# Mutating a minibinder against a Pseudomonadota lipoprotein

The target was a lipoprotein from Pseudomonadota, possibly just one domain of it.

Target sequence: MDQKNQLILLAEQATEDLFRWSRFVAHTEFLWQDITLVTDADAWQRQWFELEIVNGLALSEWEEDGRPNDWSARWREGYQQEAVELVNELLGLLGATTFQIH

Starting binder: SEEEEEVKKKFVLLLALIAYKAKDKFKNYKDLTEFAIKVVIIILKYRYPKYAKNEEKFIEILKKYAPLIIKYIEEGLSKEEILEKIEEKL

Structure prediction before any mutation:
Amino acid sequence: MDQKNQLILLAEQATEDLFRWSRFVAHTEFLWQDITLVTDADAWQRQWFELEIVNGLALSEWEEDGRPNDWSARWREGYQQEAVELVNELLGLLGATTFQIH
Amino acid sequence: SEEEEEVKKKFVLLLALIAYKAKDKFKNYKDLTEFAIKVVIIILKYRYPKYAKNEEKFIEILKKYAPLIIKYIEEGLSKEEILEKIEEKL
Repeated sequence: MDQKNQLILLAEQATEDLFRWSRFVAHTEFLWQDITLVTDADAWQRQWFELEIVNGLALSEWEEDGRPNDWSARWREGYQQEAVELVNELLGLLGATTFQIH
Repeated sequence: SEEEEEVKKKFVLLLALIAYKAKDKFKNYKDLTEFAIKVVIIILKYRYPKYAKNEEKFIEILKKYAPLIIKYIEEGLSKEEILEKIEEKL
């Protein structure tokens, strides 16, 4: 499985809950450093910030709610749709496959 | 450290974006500013725990740039214009 396909699978999982979202945001922060994966580093970083904003807003509300063990319903109601839209836009910035051209 | 200074700059940009996103949810800029800083500090604690002990230094730089961010929001600048102008100051 190439790097792009792995990232798409992770992205699908990431929109399921706040914890997976936070981990995905951390995982994707510096992917722009690999030119074979991301050709427009500035666009990636700008779009990535939008994902980080959702992360911060959701974490803030989760803490205000008392850090419940299961926050799935609130995530799905208030954040999931935006998260799906944002991550699809981020994935649209993926360039060539993970194989290097020689 | 050089890495910590880059994180501080990133967080000023994040403050601008959060304040812009939340601007219509608050009746006054003081409450907007306090909210946006709170959100950025939560990100610091969860995403960059090694810098969380320096929270006060992050709050200091966020408070330094908040008036400028609010000025641009009040002037009606777009999100992109605000980010560009803030980046010029960093």

Every structure and binding outcome here came from computation, and none was measured in the lab.

## 1. I43H

With I43H, the binder was predicted to bind far less avidly. I43, on the binder's helix 2, had rested against the target's E52 and G56, and with histidine no reliable complex emerged. Glycine has no side chain and lets a neighboring helix come very close, which probably left little room for a polar ring. The starting design remained the running best.

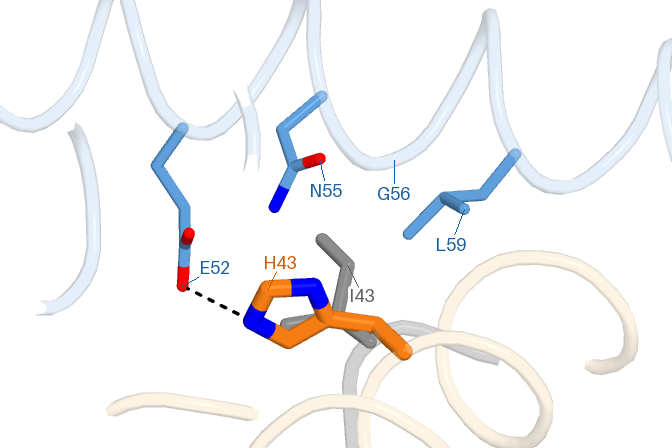
I43H near the target's E52, N55, G56 and L59, with the old side chain in gray, the new one in orange and target residues in blue. Throughout, dashed lines are the polar contacts of just the one model drawn; the discussion ignores those that don't recur across predictions.

## 2. K38R

The K38R variant was predicted to bind about as strongly as the running best. On helix 2, K38 had formed a salt bridge with the target's E64. Arginine kept it and added a hydrogen bond to the target's S60, to no clear benefit. Either positive residue seemed to serve, and lysine stayed.

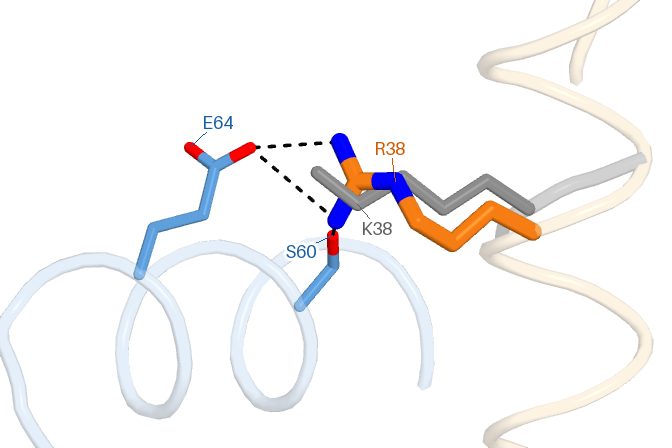
K38R with the target's S60 and E64.

## 3. R47V

Once R47V was introduced, the modelled binder was neither tighter nor weaker. That was surprising, since R47 on helix 2 had lain against the target's A26, W48 and E52 and formed salt bridges with E29 and E52. Valine only grazed the target's E52, N55 and L59. Perhaps the salt bridges barely repaid the cost of pulling charged groups out of water. The mutation was not kept.

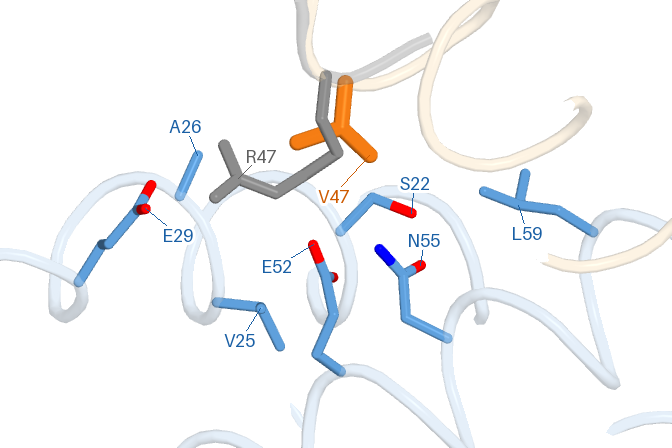
R47V among the target's A26, E29, E52, N55 and L59.

## 4. R47Y

With R47Y, predicted binding fell sharply. Arginine's contacts gave way to a complex too uncertain to interpret. Since the same site had accepted a long, flexible side chain and a small one, tyrosine's broad, rigid ring may simply not have fitted. R47 stayed.

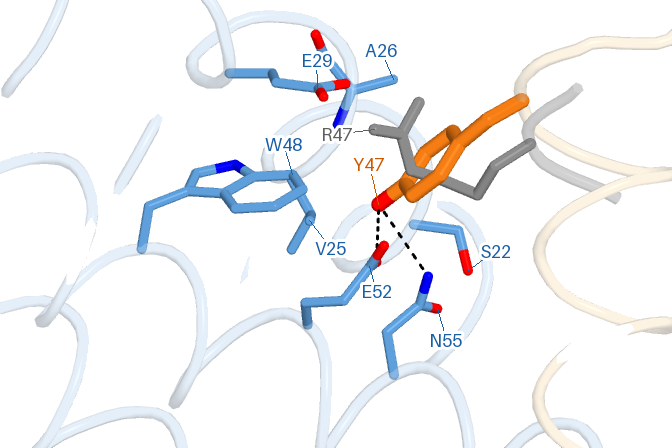
R47Y near the target's A26, E29, W48 and E52.

## 5. L13G

The L13G variant was expected to bind less strongly and was dropped. Neither residue made a consistent contact with the target from this spot on helix 1, so contacts did not explain the loss. Glycine favors helices poorly and may have loosened this one.

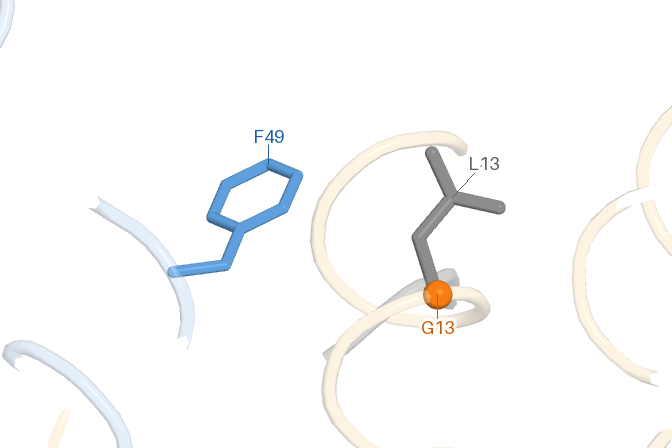
L13G beside the target's F49.

## 6. F35L and Y46F

Once F35L and Y46F were introduced, the modelled binder became much weaker. Both sat on helix 2. F35 had leaned on the target's L57, whereas leucine only brushed S60. Y46 had touched the target's L59 and hydrogen-bonded to E63. Phenylalanine, lacking the hydroxyl, lost that bond and lay against the target's F19 and L59.

The binder's R47 also stopped packing against the target's E52. The blame could not be divided between the mutations, and both were discarded.

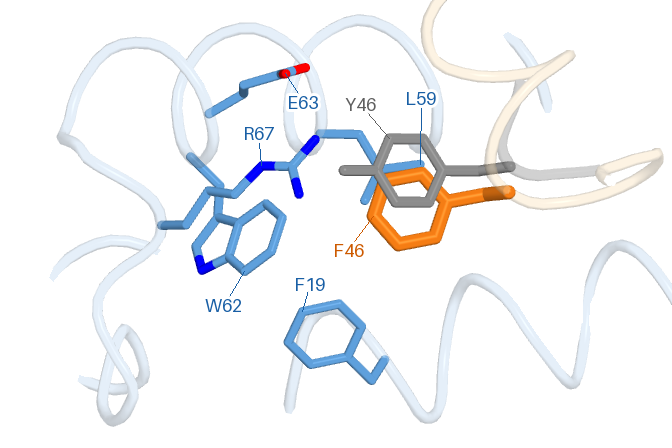
Y46F with the target's F19, L59, W62 and E63.

## 7. L14I

With L14I, the binder was predicted to bind more avidly, making this the new running best. On helix 1, leucine had touched the target's F49, E52 and I53, while isoleucine kept only F49. Elsewhere, the binder's K10 settled against the target's W48, and the binder's E87 gained a salt bridge to the target's R46. Isoleucine branches closer to the backbone, and that shape may have let the whole binder seat better.

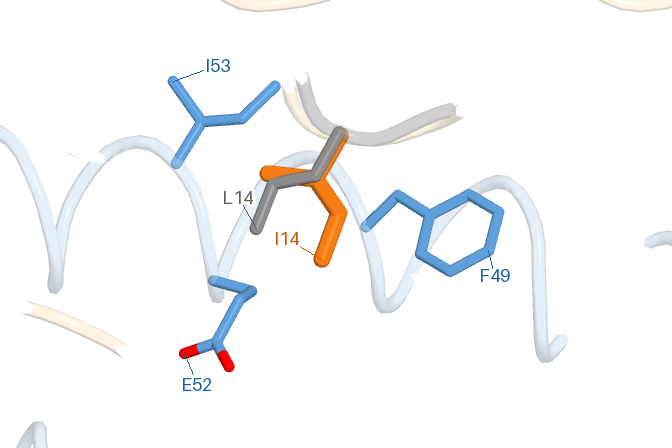
L14I with the target's F49, E52 and I53.

## 8. E84D

The E84D variant was predicted to bind more strongly and became the running best, carrying L14I with it. Glutamate, on helix 4, had only skimmed the target's R46, but aspartate formed a salt bridge with it. The shorter side chain presumably held the same negative charge in a better place.

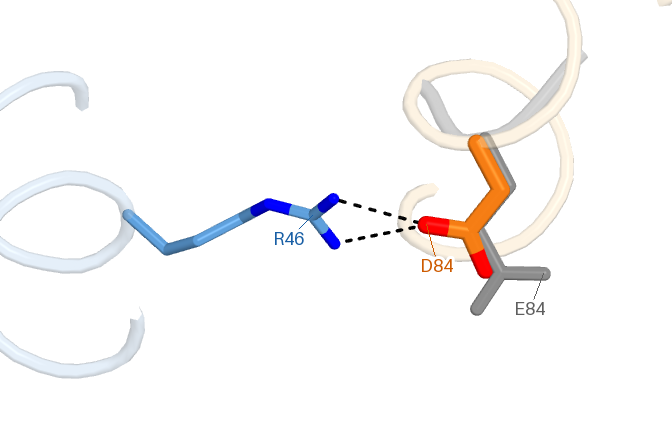
E84D beside the target's R46.

## 9. I43K

Once I43K was introduced, the binder was expected to be far weaker, and the mutation was rejected. As with histidine, no trustworthy binding arrangement was found. Lysine might have paired with the target's E52, but the close approach to the target's G56 apparently called for a compact, nonpolar side chain like isoleucine.

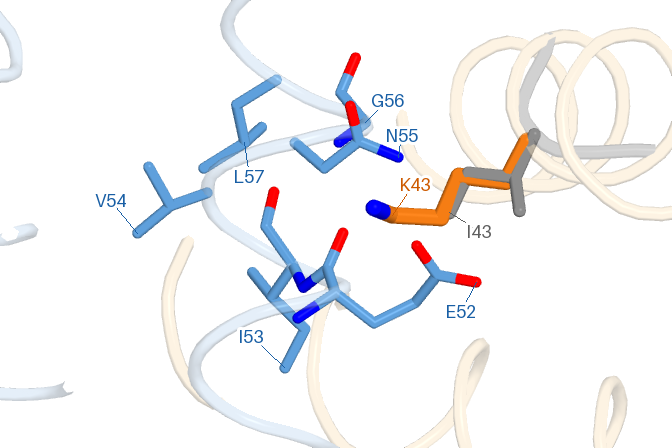
I43K laid onto the earlier design's pose, near the target's E52, I53, G56 and L57.

## 10. A19M

With A19M, predicted binding stayed much as before. Neither residue engaged the target from this position on helix 1, though other contacts shuffled. The binder's I14 reached the target's I53. The binder's K21 gained a salt bridge to the target's E50 but left L57, and the binder's R47 traded the target's W48 for V25. These shifts seemed to cancel, and alanine stayed.

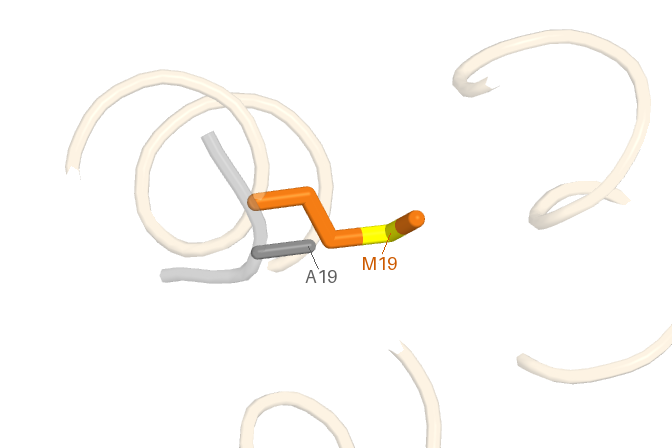
A19M, with no target residue close enough to be drawn.

## 11. E80K and E87L

The variant with E80K and E87L was predicted to bind less strongly. In the running best, both helix 4 glutamates formed salt bridges with the target's R46, and neither replacement held on to it. The binder's L83 also lost the target's R46, while its K21 and R47 slipped off the target's I53 and W48, respectively. Removing negative charge beside an arginine was the likely cost, and the pair was dropped.

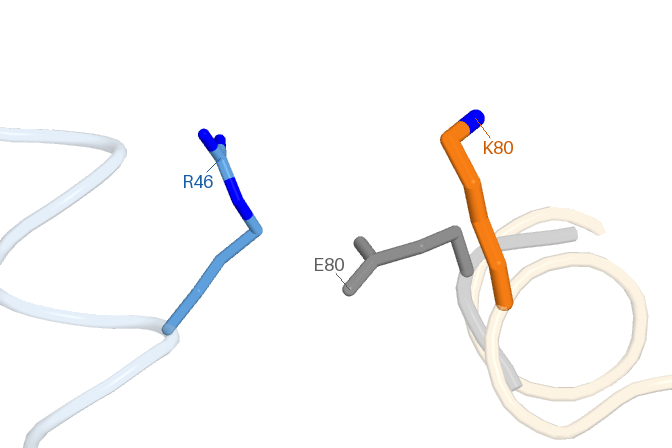
E80K near the target's R46.

## 12. K10R

Once K10R was introduced, the modelled binder became weaker. On helix 1, lysine had both formed a salt bridge with the target's E29 and lain against F49. Arginine kept only the salt bridge. This suggested that the fit of lysine's hydrocarbon stem mattered alongside its charge, and K10 stayed.

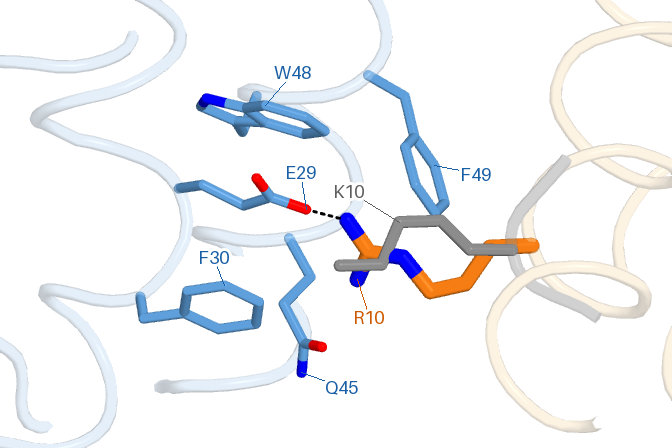
K10R with the target's E29, W48 and F49.

## 13. K9E

With K9E, the binder was expected to bind about as avidly as before. Neither side chain had a lasting contact with the target from this helix 1 position, which probably explained why reversing the charge mattered so little. The running best was unchanged.

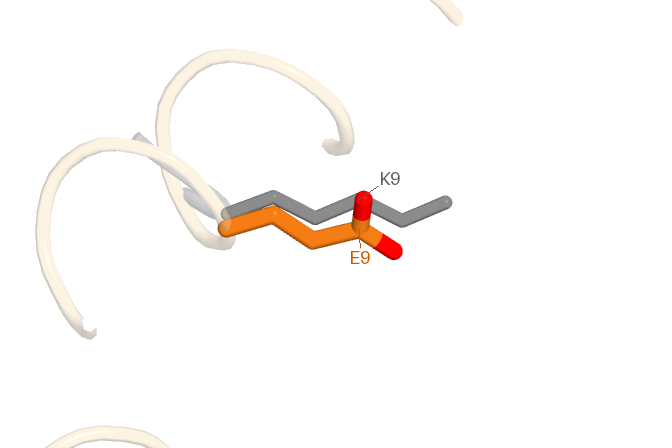
K9E, with no target residue near enough to be drawn.

## 14. D84L and E87D

The variant with D84L and E87D was predicted to bind far less strongly. Both helix 4 positions lost their salt bridges to the target's R46, and the binder's E80 and L83 let go of it too. Leucine had no charge to offer, and aspartate may have been too short to reach from position 87. Their separate effects were unknown, and neither was kept.

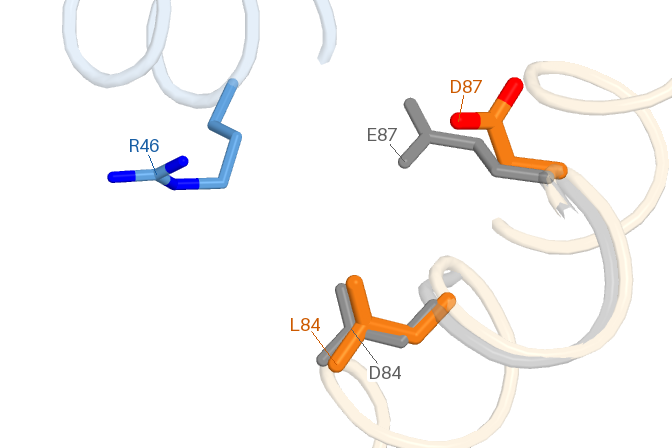
D84L and E87D near the target's R46.

## 15. R47I

Once R47I was introduced, the modelled binder became weaker. Isoleucine gave up arginine's salt bridges with the target's E29 and E52 and nestled against N55 and L59 instead. Next door, the binder's Y46 lost the target's L59 and gained a hydrogen bond to R67.

Valine had been tolerated in the starting design, so lost charge alone was an unlikely explanation. The bulkier isoleucine may have crowded Y46 aside. R47 stayed.

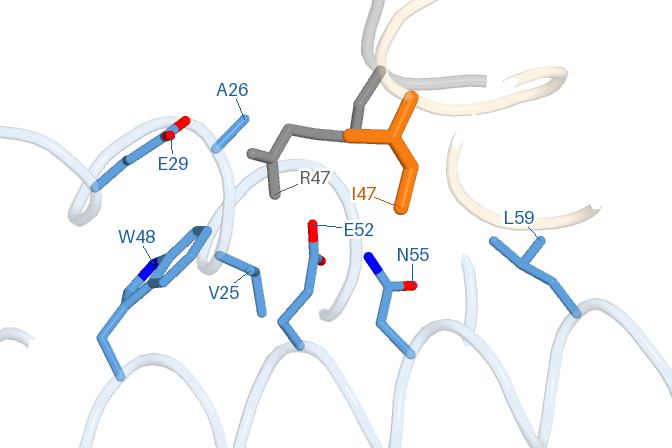
R47I among the target's E29, E52, N55 and L59.

## 16. Y46L

With Y46L, the binder was predicted to bind less avidly. Tyrosine had covered the target's L59, W62 and E63 and hydrogen-bonded to E63. Leucine made only glancing contact with the target's S22, N55 and L59, although the binder's I42 now reached E63. The site appeared to want a ring with a polar tip, consistent with the loss in the design containing Y46F. Tyrosine was retained.

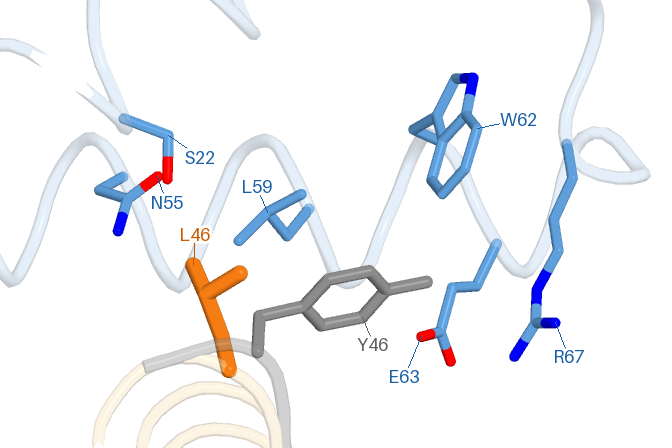
Y46L with the target's L59, W62 and E63.

## 17. E87L

The E87L variant was expected to bind less strongly and was set aside. Glutamate's salt bridge with the target's R46 gave way to a faint touch from leucine. This showed that E87L could lower predicted binding without E80K, and suggested that the charge at position 87 was useful in its own right.

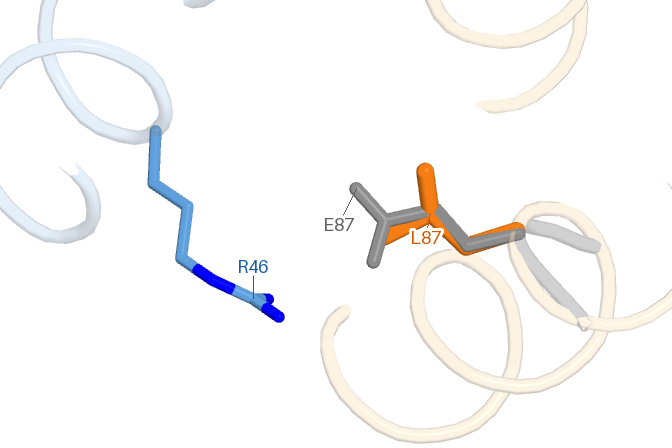
E87L beside the target's R46.

## 18. V7Y and R47M

Once V7Y and R47M were introduced, the modelled binder became tighter, and both joined the running best. On helix 1, V7 had not engaged the target, but tyrosine lay against the target's E29 and hydrogen-bonded to it. Methionine gave up arginine's salt bridges and spread across the target's S22, V25, A26, N55 and L59. The binder's Y46 gained a hydrogen bond to the target's R67. The binder's K45 formed a salt bridge with the target's E63, though it also neared the like-charged R67.

Flexible, unbranched methionine may have fitted where tyrosine and isoleucine had not, while Y7 gave the target's E29 a replacement partner. Neither mutation was tried alone, so the credit belonged to the pair.

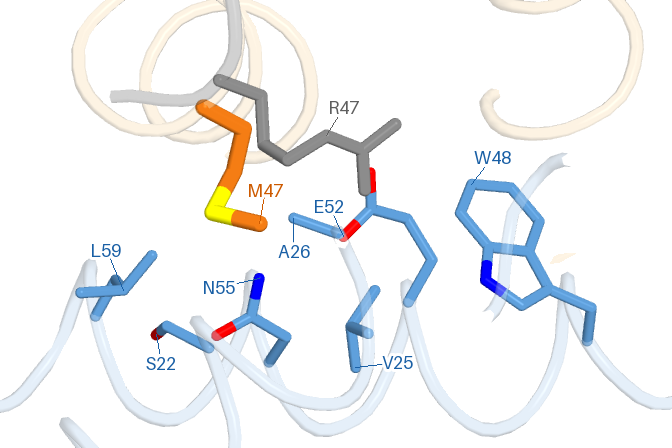
R47M among the target's S22, V25, A26, N55 and L59.

## 19. K21V and F35V

With K21V and F35V, predicted binding weakened. K21, on helix 1, had lain across the target's I53 and L57 and formed a salt bridge with E82, while F35 on helix 2 had also met the target's L57. Both valines seemed too short to reach, and the binder's Y46 lost the target's L59 as well. Either mutation could have driven the loss, and both were dropped.

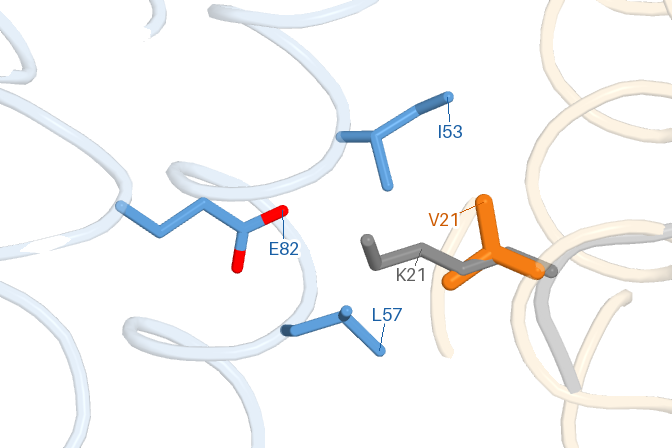
K21V near the target's I53, L57 and E82.

## What this target wants

The best design overall was design 18, carrying V7Y, L14I, R47M and E84D. It was predicted to bind far better than the starting binder, with a confidently modelled interface.

Final binder: SEEEEEYKKKFVLILALIAYKAKDKFKNYKDLTEFAIKVVIIILKYMYPKYAKNEEKFIEILKKYAPLIIKYIEEGLSKEEILDKIEEKL

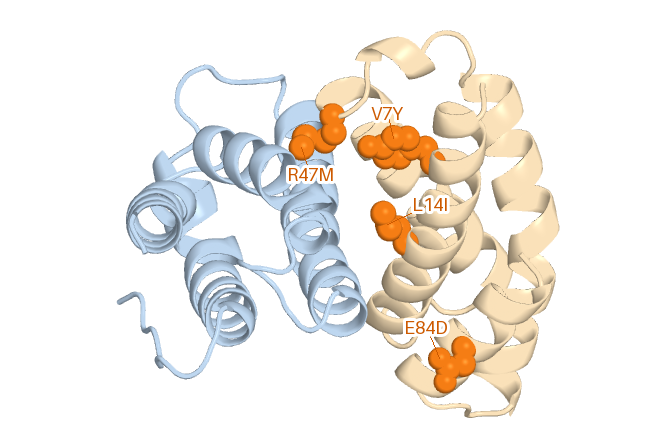
The final complex, with the target in pale blue, the binder in pale orange and side chains that differ from the start as orange spheres.

The predictions favored a largely nonpolar center. The binder's L13, I14, L17 and I18 covered the target's F49 and I53, with isoleucine preferred over leucine at 14. The binder's F35, V39, I42 and I43 lined the target's stretch from E52 to S60. Position 43 did best with its compact isoleucine, and position 46 with tyrosine, which offered both a ring and a hydroxyl. Methionine suited position 47, at least alongside Y7.

Around that center, the predictions favored matched charges with the right reach. The binder's K10 and Y7 met the target's E29, its long K21 reached the target's E82, and lysine or arginine at 38 paired with the target's E64. On helix 4, the binder's E80, D84 and E87 gathered around the target's R46.

The predictions argued against histidine or lysine at binder position 43, tyrosine or isoleucine at 47, leucine at 46, arginine at 10 and glycine at 13. They also disfavored shortening K21 and F35 together, or stripping negative charge from the binder's side facing the target's R46.